User: I'm looking at the face of acyl-CoA thioesterase-1, a bacterial enzyme, that a small three-dimensional binder covers. It is mostly greasy, with polar loops around it. Here are the starting sequences.
Target: MNMTKEQMQWMVKVFQPEKTVASLPGAASLNEAACAALLGLDPGLYSAELARLAAGAKNATQALLADPQIAAMVDRLPLQAGARVFALGDSRTSDPQSWALILQEMLTARRPSDNISVVASAISGDTTTHALIRISEVLAGEPDWILFFIGLNDARTQGNEPTKTIVHHAETARNFAELRSRIARETKARRIWVTPVPVNENRVSNHWALAAFGVRFLNKDVAEVAAAMRGLDDPVIDLFQRFDKPSLDALLMDDGLHFTEAGQQRIALEILRSWSDLK
Starting binder: MKTAKEVFADAKKKDGEPKTKEDFLKVFLDYMRANVDSNDNDDFNEFLIELAEYFRKYFPDNISSLFAFFNAFLREEFPGGGGAESLLPFLRSR

Computed backbone of the complex, before any changes:
């Protein structure tokens, strides 16, 4: 396979093979060589790219914490010592330089003695239906907080000449309600829901990989998911309308869907800011 | 219990080396069924690496090679990745 550097970087950022094949017995023991092989990548290039992405998260963390007001937000997050935070999401969260990793690193830097963990429970491409199926895994982790950044993929269309989104927004609303209900029955974990950030529709339609998979989005459908989420009787961090178009386009990769390093940094900040203001 | 080497040797003797997507699925399922109760992590990783090498040989222009193929299969049959939709009960059901 003759993959360009840009294609390799996209593949490594977007897909986490060890997460996708988690249904296999022994999947937790996949090594980097097997993950690289599954993606058709040289193991050395794969490892170097993972390291580059992780370094990006560290740079984002340092840039954010250089502002004392942002550092103060981290300090005042309503997290007890030993708190377990689960970020339930899709590719925007499973990203090796994701907002969830940045948040963990900020907490490690500012509150090291508190032993607070932020774990991404996120699989590329997941819908709210997938979240329902794997919520038991999250609950087994004994969370104190669950941050939901899921539902964008419900609004996806895929394949040749699709006639519906993957999950209709009315079912998305039912899935959100069921997730909330199951969690409320089984744990005292607090819940925060983050609405999906819009896509750049033209970039999505013209991207080499997304076009090859037949992936499309319409922001009118993404808006329906955000609306369904706002209807929940839980705190909602509403990122759907947080950014004007030039700002949004600067945060998105050329694929129009995934966040750049700067995008992940900004998403981490907006989640932190909103979360630190909650009671 | 069968090693990766044994599974590929058996496949070659019976059907030839895997070439089609159906061959890859069969070899994959044969390995997983033979090793449903195994904890040999090194052999499992060797199996996936070798399977991916065969896949690349016959589908060299597929950007997401073996990963894209299994992602489609696993996500349709076992969409949650774990829990109640685990592959394990399927493997044990024969």
């Amino acid at each position: 396979m003759n993959m360009t550097k840009e294609q390799m970087q996209w593949m490594v950022k977007v897909f986490q093979p060890e997460k996708t094949v988690a249904s296999l017995p022994g999947a937790a023991s996949l090594n980097e060589a097997a993950c690289a092989a599954l993606l058709g990548l040289d193991p050395g290039l794969y490892s170097a790219e993972l390291a580059r992405l992780a370094a990006g998260a560290k740079n984002a963390t340092q840039a954010l914490l250089a502002d004392p007001q942002i550092a103060a937000m981290v300090d005042r997050l309503p997290l007890q010592a030993g708190a377990r935070v689960f970020a339930l999401g899709d590719s925007r969260t499973s990203d090796p330089q994701s907002w969830a990793l940045i948040l963990q690193e900020m907490l490690t830097a500012r509150r090291p003695s508190d032993n607070i963990s932020v774990v991404a429970s996120a699989i590329s491409g997941d819908t709210t239906t997938h979240a329902l199926i794997r919520i038991s895994e999250v609950l087994a982790g004994e969370p104190d907080w669950i941050l939901f950044f899921i539902g964008l993929n419900d609004a996806r269309t895929q394949g040749n000449e699709p006639t519906k989104t993957i999950v209709h927004h009315a079912e998305t609303a039912r899935n959100f309600a069921e997730l909330r209900s199951r969690i409320a029955r089984e744990t005292k974990a607090r819940r925060i829901w983050v609405t999906p950030v819009p896509v750049n529709e033209n970039r999505v339609s013209n991207h080499w990989a997304l076009a090859a998979f037949g992936v499309r989005f319409l922001n009118k459908d993404v808006a329906e998911v955000a609306a369904a989420m706002r209807g929940l009787d839980d705190p909602v961090i509403d990122l759907f309308q947080r950014f004007d178009k030039p700002s949004l386009d600067a945060l998105l990769m050329d694929d129009g869907l995934h966040f750049t390093e700067a995008g992940q940094q900004r998403i981490a900040l907006e989640i932190l800011r909103s979360w630190s203001d909650l009671k | 219990m069968k090693t990766a080497k044994e599974v590929f040797a058996d496949a070659k003797k019976k059907d030839g080396e895997p070439k089609t997507k159906e061959d890859f699925l069969k070899v994959f399922l044969d390995y997983m069924r033979a090793n449903v109760d195994s904890n040999d992590n090194d052999d499992f990783n060797e199996f996936l690496i070798e399977l991916a090498e065969y896949f690349r040989k016959y589908f060299p222009d597929n950007i997401s090679s073996l990963f894209a193929f299994f992602n489609a299969f696993l996500r349709e049959e076992f969409p949650g990745g774990g829990g109640a939709e685990s592959l394990l009960p399927f493997l044990r059901s024969r």
What does the binder meet there?

Advisor: Target residues M11, L38, L39, W208 and F213 offer greasy surface, A33, A34 and A37 form a small-residue patch, and the S23–N31 loop adds polar backbone. D126 brings negative charge. On the binder, helix 3 covers the alanines, while F67 on helix 4 packs among target F15, P17, T20, L38 and L39. Every effect below rests on how a structure prediction model scores the interface; the structures are computed too, and nothing is measured.

User: Trial 1 makes two replacements, N62E and L91M. Binder N62, in a loop, touches nothing steadily; L91, on helix 5, packs against target P25. What happens?

Advisor: The pair is expected to hurt, so the baseline stays. M91 loses P25, E62 finds no partner, and the pose shifts. Binder N41 also gives up its hydrogen bond to target S29, a loss that may matter most.

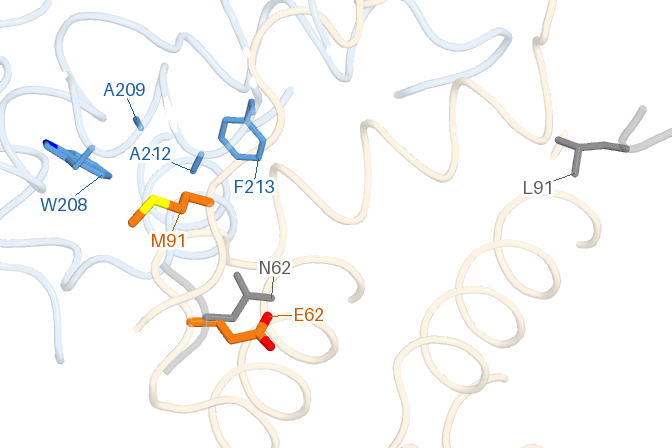
Binder replacements L91M and N62E, old side chains gray and new ones orange, with target W208, A209, A212 and F213 in blue. Dashes in these pictures mark polar contacts in a single prediction; the discussion ignores those that don't recur across predictions.

User: Trial 2 combines I63L and P79Y, both in binder loops. I63 packs on target W208, and P79 on target I133. Does either swap matter?

Advisor: Together they are expected to change next to nothing, and the baseline is kept. L63 still covers W208, while Y79 keeps I133 and adds target H130. Swapping one greasy side chain for a similar one at 63 plausibly costs little.

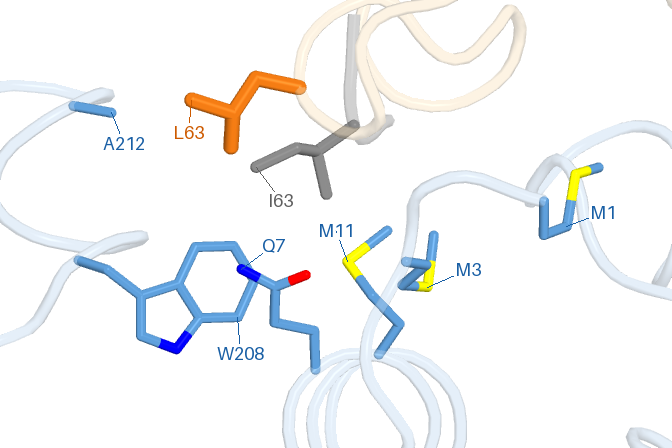
Binder replacement I63L near target M1, M3, Q7, M11, W208 and A212.

User: Trial 3 puts in two aromatics, P60F and S64F. These binder loop residues make only glancing contact, P60 with target M1 and S64 with target M11. Is more ring surface useful?

Advisor: This pair is expected to hurt, and the baseline stands. F64 does pack on target W208, A209 and F213, but F60 finds little. Meanwhile binder N41 loses S29 and binder N71 loses T20, so the new greasy contact may not repay the lost ones. The trial can't say which replacement is to blame.

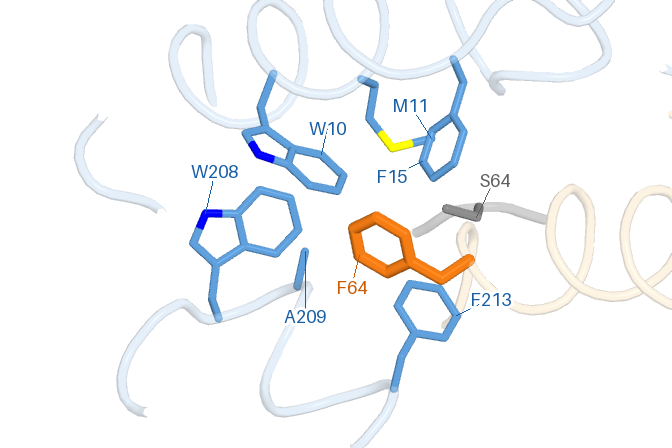
Binder replacement S64F near target W10, M11, F15, W208, A209 and F213.

User: Trial 4 has three replacements: S65E, F78I and P79L. In the baseline, S65 grazes target L38, F78 grazes target S23, and P79 packs on target I133. All three are binder loop positions. And the result?

Advisor: The set is expected to hurt, and it isn't carried forward. None of the three new side chains holds a steady contact, and the pose shifts. A charged glutamate beside greasy L38 is a poor match, which may contribute, though the three effects can't be separated.

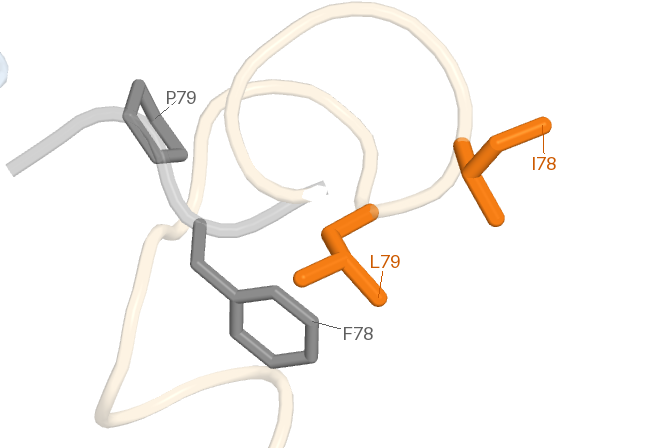
Binder replacements P79L and F78I, with no target residue close enough to be drawn.

User: Trial 5 tries V36I, S64F and R75A. V36 is in a loop without steady contact, S64 only brushes target M11, and R75, on helix 4, forms a salt bridge with target D126. How do they balance?

Advisor: Almost evenly: no real change is expected, and the baseline remains. F64 packs on target M11, W208, A209 and F213, while A75 touches nothing and I36 stays idle. The aromatic contact may be offsetting the lost charge pair.

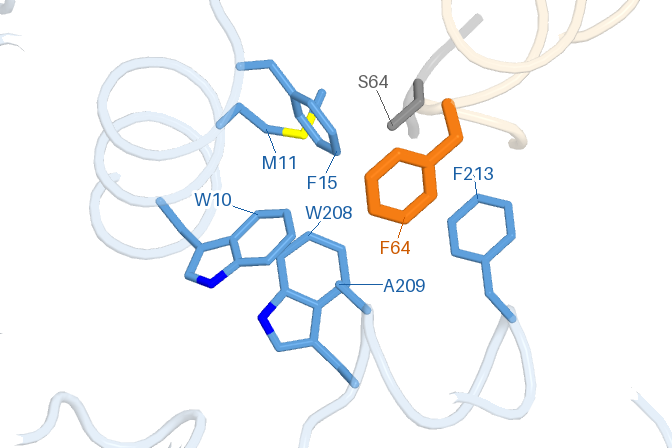
Binder replacement S64F near target W10, M11, F15, W208, A209 and F213, from the trial that also carries V36I and R75A.

User: Trial 6 is I63M with P79S, again at the two loop positions that pack on target W208 and I133. What do these do?

Advisor: They are expected to hurt, so neither is kept. M63 leaves W208 for target G40, and S79 only grazes H130 and I133. Small, polar serine offers less greasy surface than proline, a possible part of the cost. Binder N41 loses S29 here as well.

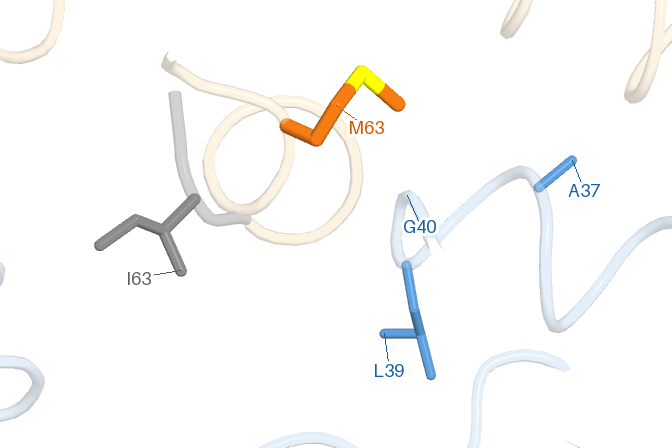
Binder replacement I63M near target A37, L39 and G40.

User: Trial 7 joins S64F to N71H. S64 still has just its light touch on target M11; N71, on helix 4, packs on target T20. What does the model say?

Advisor: This combination is expected to help, and it becomes the new baseline. F64 packs on target W208, A209, A212 and F213. H71 reaches F15, T20 and S124, with hydrogen bonds to T20 and the backbone of S124. Histidine's ring can both pack and hydrogen-bond, which suits this mixed spot, but the two gains aren't isolated from each other.

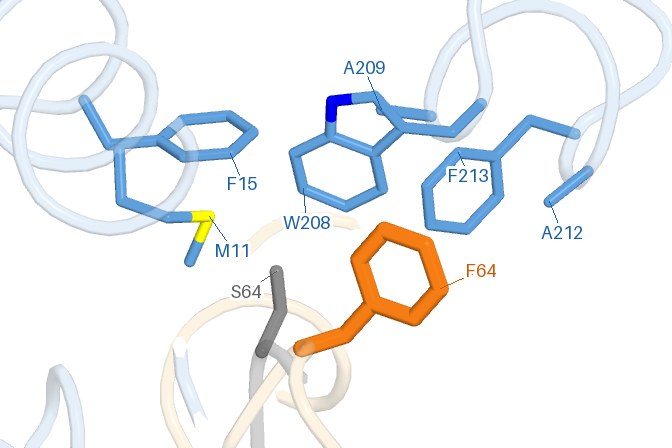
Binder replacement S64F near target M11, F15, W208, A209, A212 and F213.

User: Trial 8 replaces N45H, L74V and A84V. N45, on helix 3, hydrogen-bonds to the backbone of target S29 and N31 and packs on L30, N31 and A34. L74, on helix 4, packs on T20 and L24; A84, on helix 5, barely meets S23. Can they be changed?

Advisor: The trio is expected to hurt badly, and the baseline holds. H45 keeps most of N45's contacts, but V74 loses T20, V84 touches nothing steadily, and binder H71 loses its hydrogen bond to T20. Those changes look too modest to explain so large a drop.

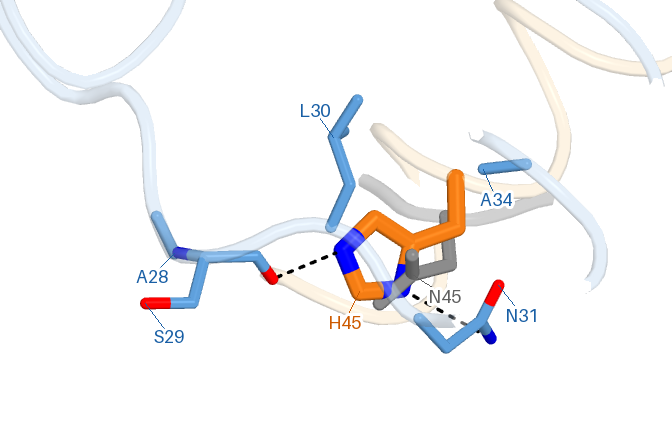
Binder replacement N45H near target A28, S29, L30, N31 and A34.

User: Trial 9 pairs F28L, on helix 2, with E76G, on helix 4. F28 packs on target L24, and E76 makes a salt bridge with target R156. What follows?

Advisor: The change is expected to hurt, and the baseline is unchanged. L28 no longer reaches L24, perhaps because leucine is smaller than phenylalanine. G76 has no charge to offer, but neighbouring binder E77 picks up R156, so that salt bridge is replaced.

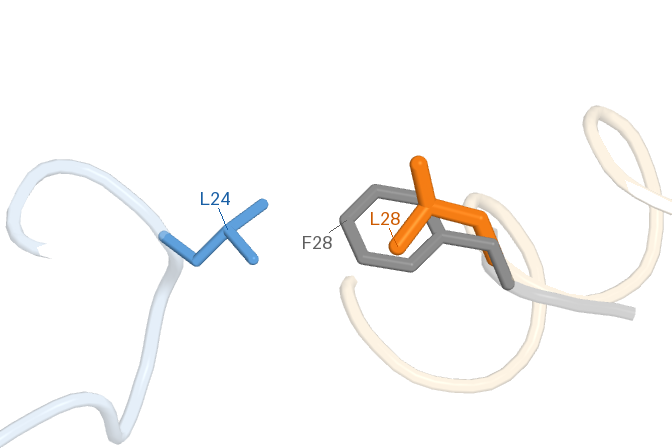
Binder replacement F28L near target L24.

User: Trial 10 brings V36I, N41S and S65P. V36 grazes target P25. N41, on helix 3, hydrogen-bonds to target S29. S65 bonds to the backbone of target L38 and packs on L39. Is giving up those polar contacts costly?

Advisor: Not overall: the set is expected to help and is the new baseline. S41 merely brushes A28 and S29, but I36 now packs on P25, and P65 on M11 and L39. Added greasy contact may outweigh the lost hydrogen bonds, though no single replacement can claim the gain.

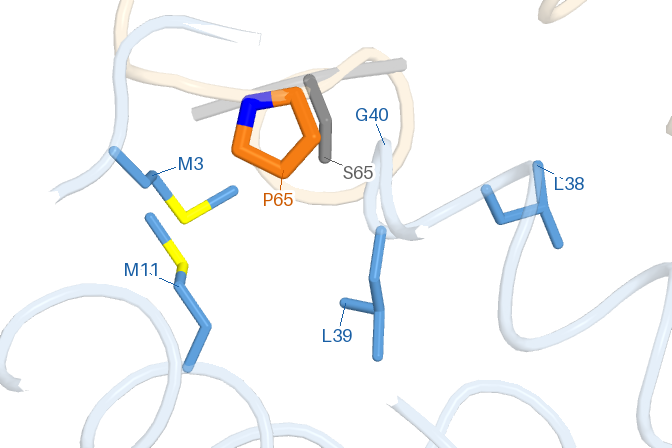
Binder replacement S65P near target M3, M11, L38, L39 and G40.

User: Trial 11 makes M32L and F70L. M32, on helix 2, packs on target L24 and A27, and F70, on helix 4, has no steady contact. Any effect?

Advisor: Yes, both are carried forward, since the pair is expected to help. Yet L32 keeps only L24, and L70 just grazes L38. The contacts don't account for the gain.

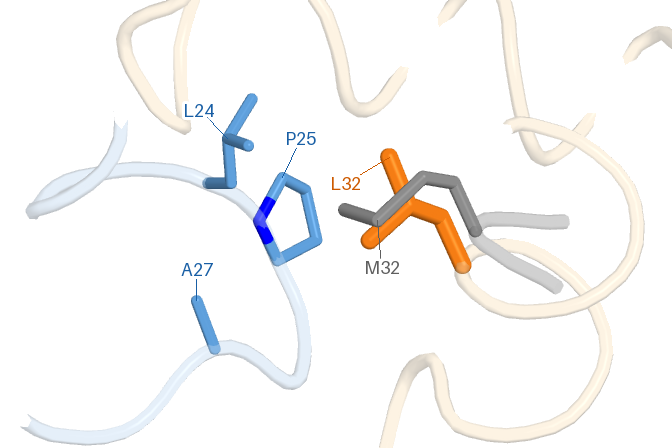
Binder replacement M32L near target L24, P25 and A27.

User: Trial 12 tests F28D and R75V. F28 now only brushes target L24. R75 packs on target I123, pairs with D126 and hydrogen-bonds through its backbone to H130, though it sits near the like charge of R134. What if both go?

Advisor: A large loss is expected, so the baseline stays. Neither D28 nor V75 has a steady contact, the pose shifts, and binder L32 lets go of L24. Valine can't replace arginine's charge opposite D126, a likely part of the damage.

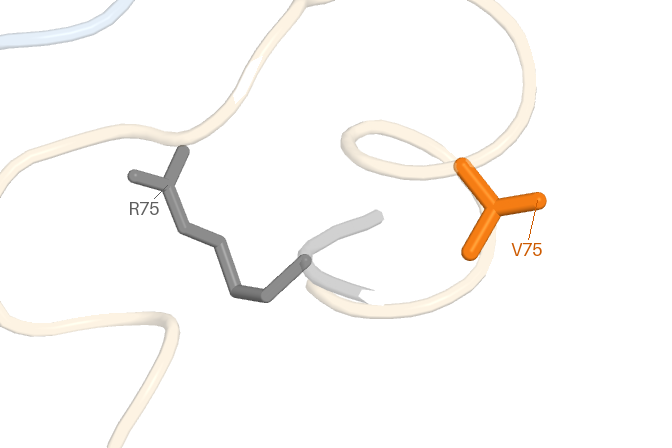
Binder replacement R75V, with no target residue close enough to be drawn.

User: Trial 13 keeps more length at that position with R75M, and adds E85R on helix 5, where E85 has no steady contact. Does that work?

Advisor: It is expected to hurt, less severely than the previous trial, and isn't adopted. M75 packs on target G125 and H130, and R85 gains a hydrogen bond to S136 and a salt bridge with E137. Methionine still has no charge for D126, which may outweigh those additions.

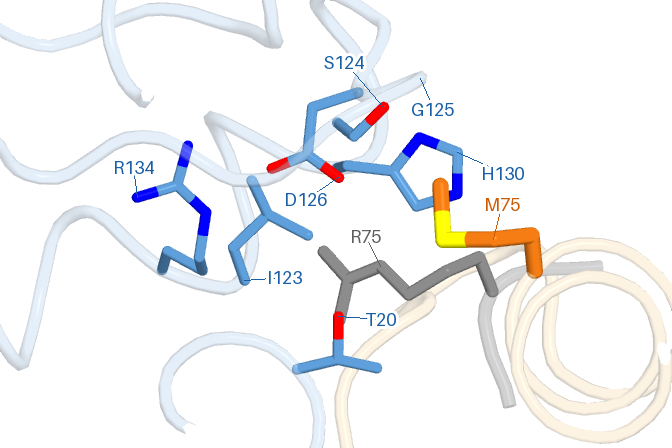
Binder replacement R75M near target T20, I123, S124, G125, D126, H130 and R134.

User: Trial 14 is P65D with G83N, both in loops. P65 packs on target M11 and L39, and G83 touches nothing steadily. How does it fare?

Advisor: This too is expected to hurt, and the baseline is retained. N83 packs on I133 and bonds to E137, but D65 loses M11 and L39, and binder I63 loses Q7 and W208. A charged aspartate suits that greasy surface poorly, a plausible reason.

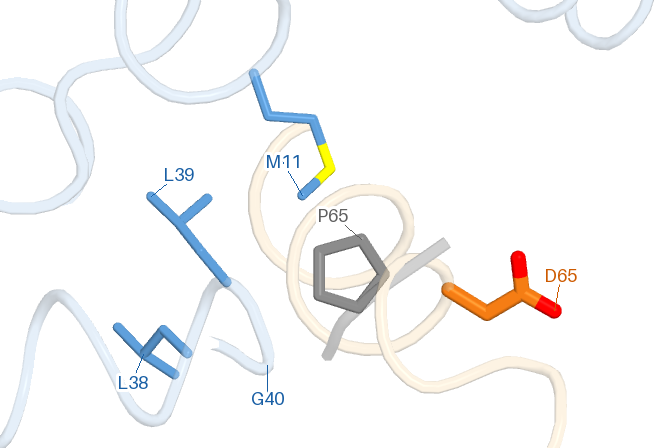
Binder replacement P65D near target M11, L38, L39 and G40.

User: So which design stands at the end, and what does this target want?

Advisor: The trial 11 design is the overall best, and its predicted gain over the start is large.
Final binder: MKTAKEVFADAKKKDGEPKTKEDFLKVFLDYLRANIDSNDSDDFNEFLIELAEYFRKYFPDNIFPLFAFLHAFLREEFPGGGGAESLLPFLRSR

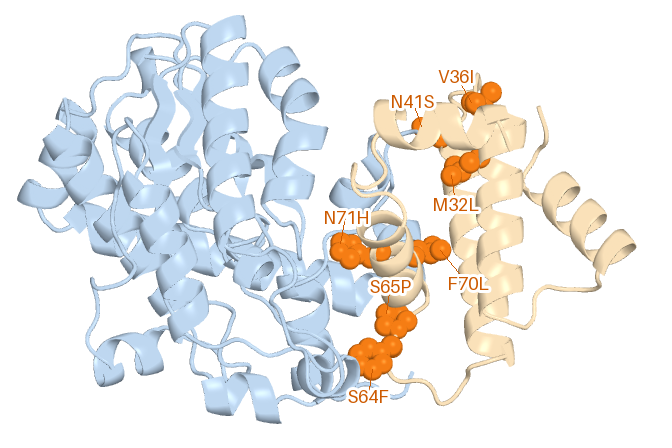
The whole final complex, target pale blue and binder pale orange, with the side chains that differ from the start as orange spheres.

The predictions favor a greasy, well-filled centre. Binder F67, L66, I49 and A52 cover target L38, L39 and the alanines; they were never replaced, so their importance is inferred from contacts alone. F64 adds an aromatic against W208 and F213, but S64F came out worse, level and better in different company, so it's no guarantee. At 65, proline fits M11 and L39, while both designs with an acid there fared worse. At 63, leucine was tolerated beside P79Y, whereas methionine came in a losing pair.

Around that centre, polar groups need partners. H71 suits T20 and S124, and N45 suits the S29–N31 backbone. Arginine at 75 is the safer choice opposite D126: valine and methionine sat in losing designs, though alanine broke even alongside S64F. Near L24 and P25, keep greasy side chains at 28, 32 and 91, and avoid a charge at 28. Most of these replacements were tried in company, so treat each lesson as a lead rather than a rule.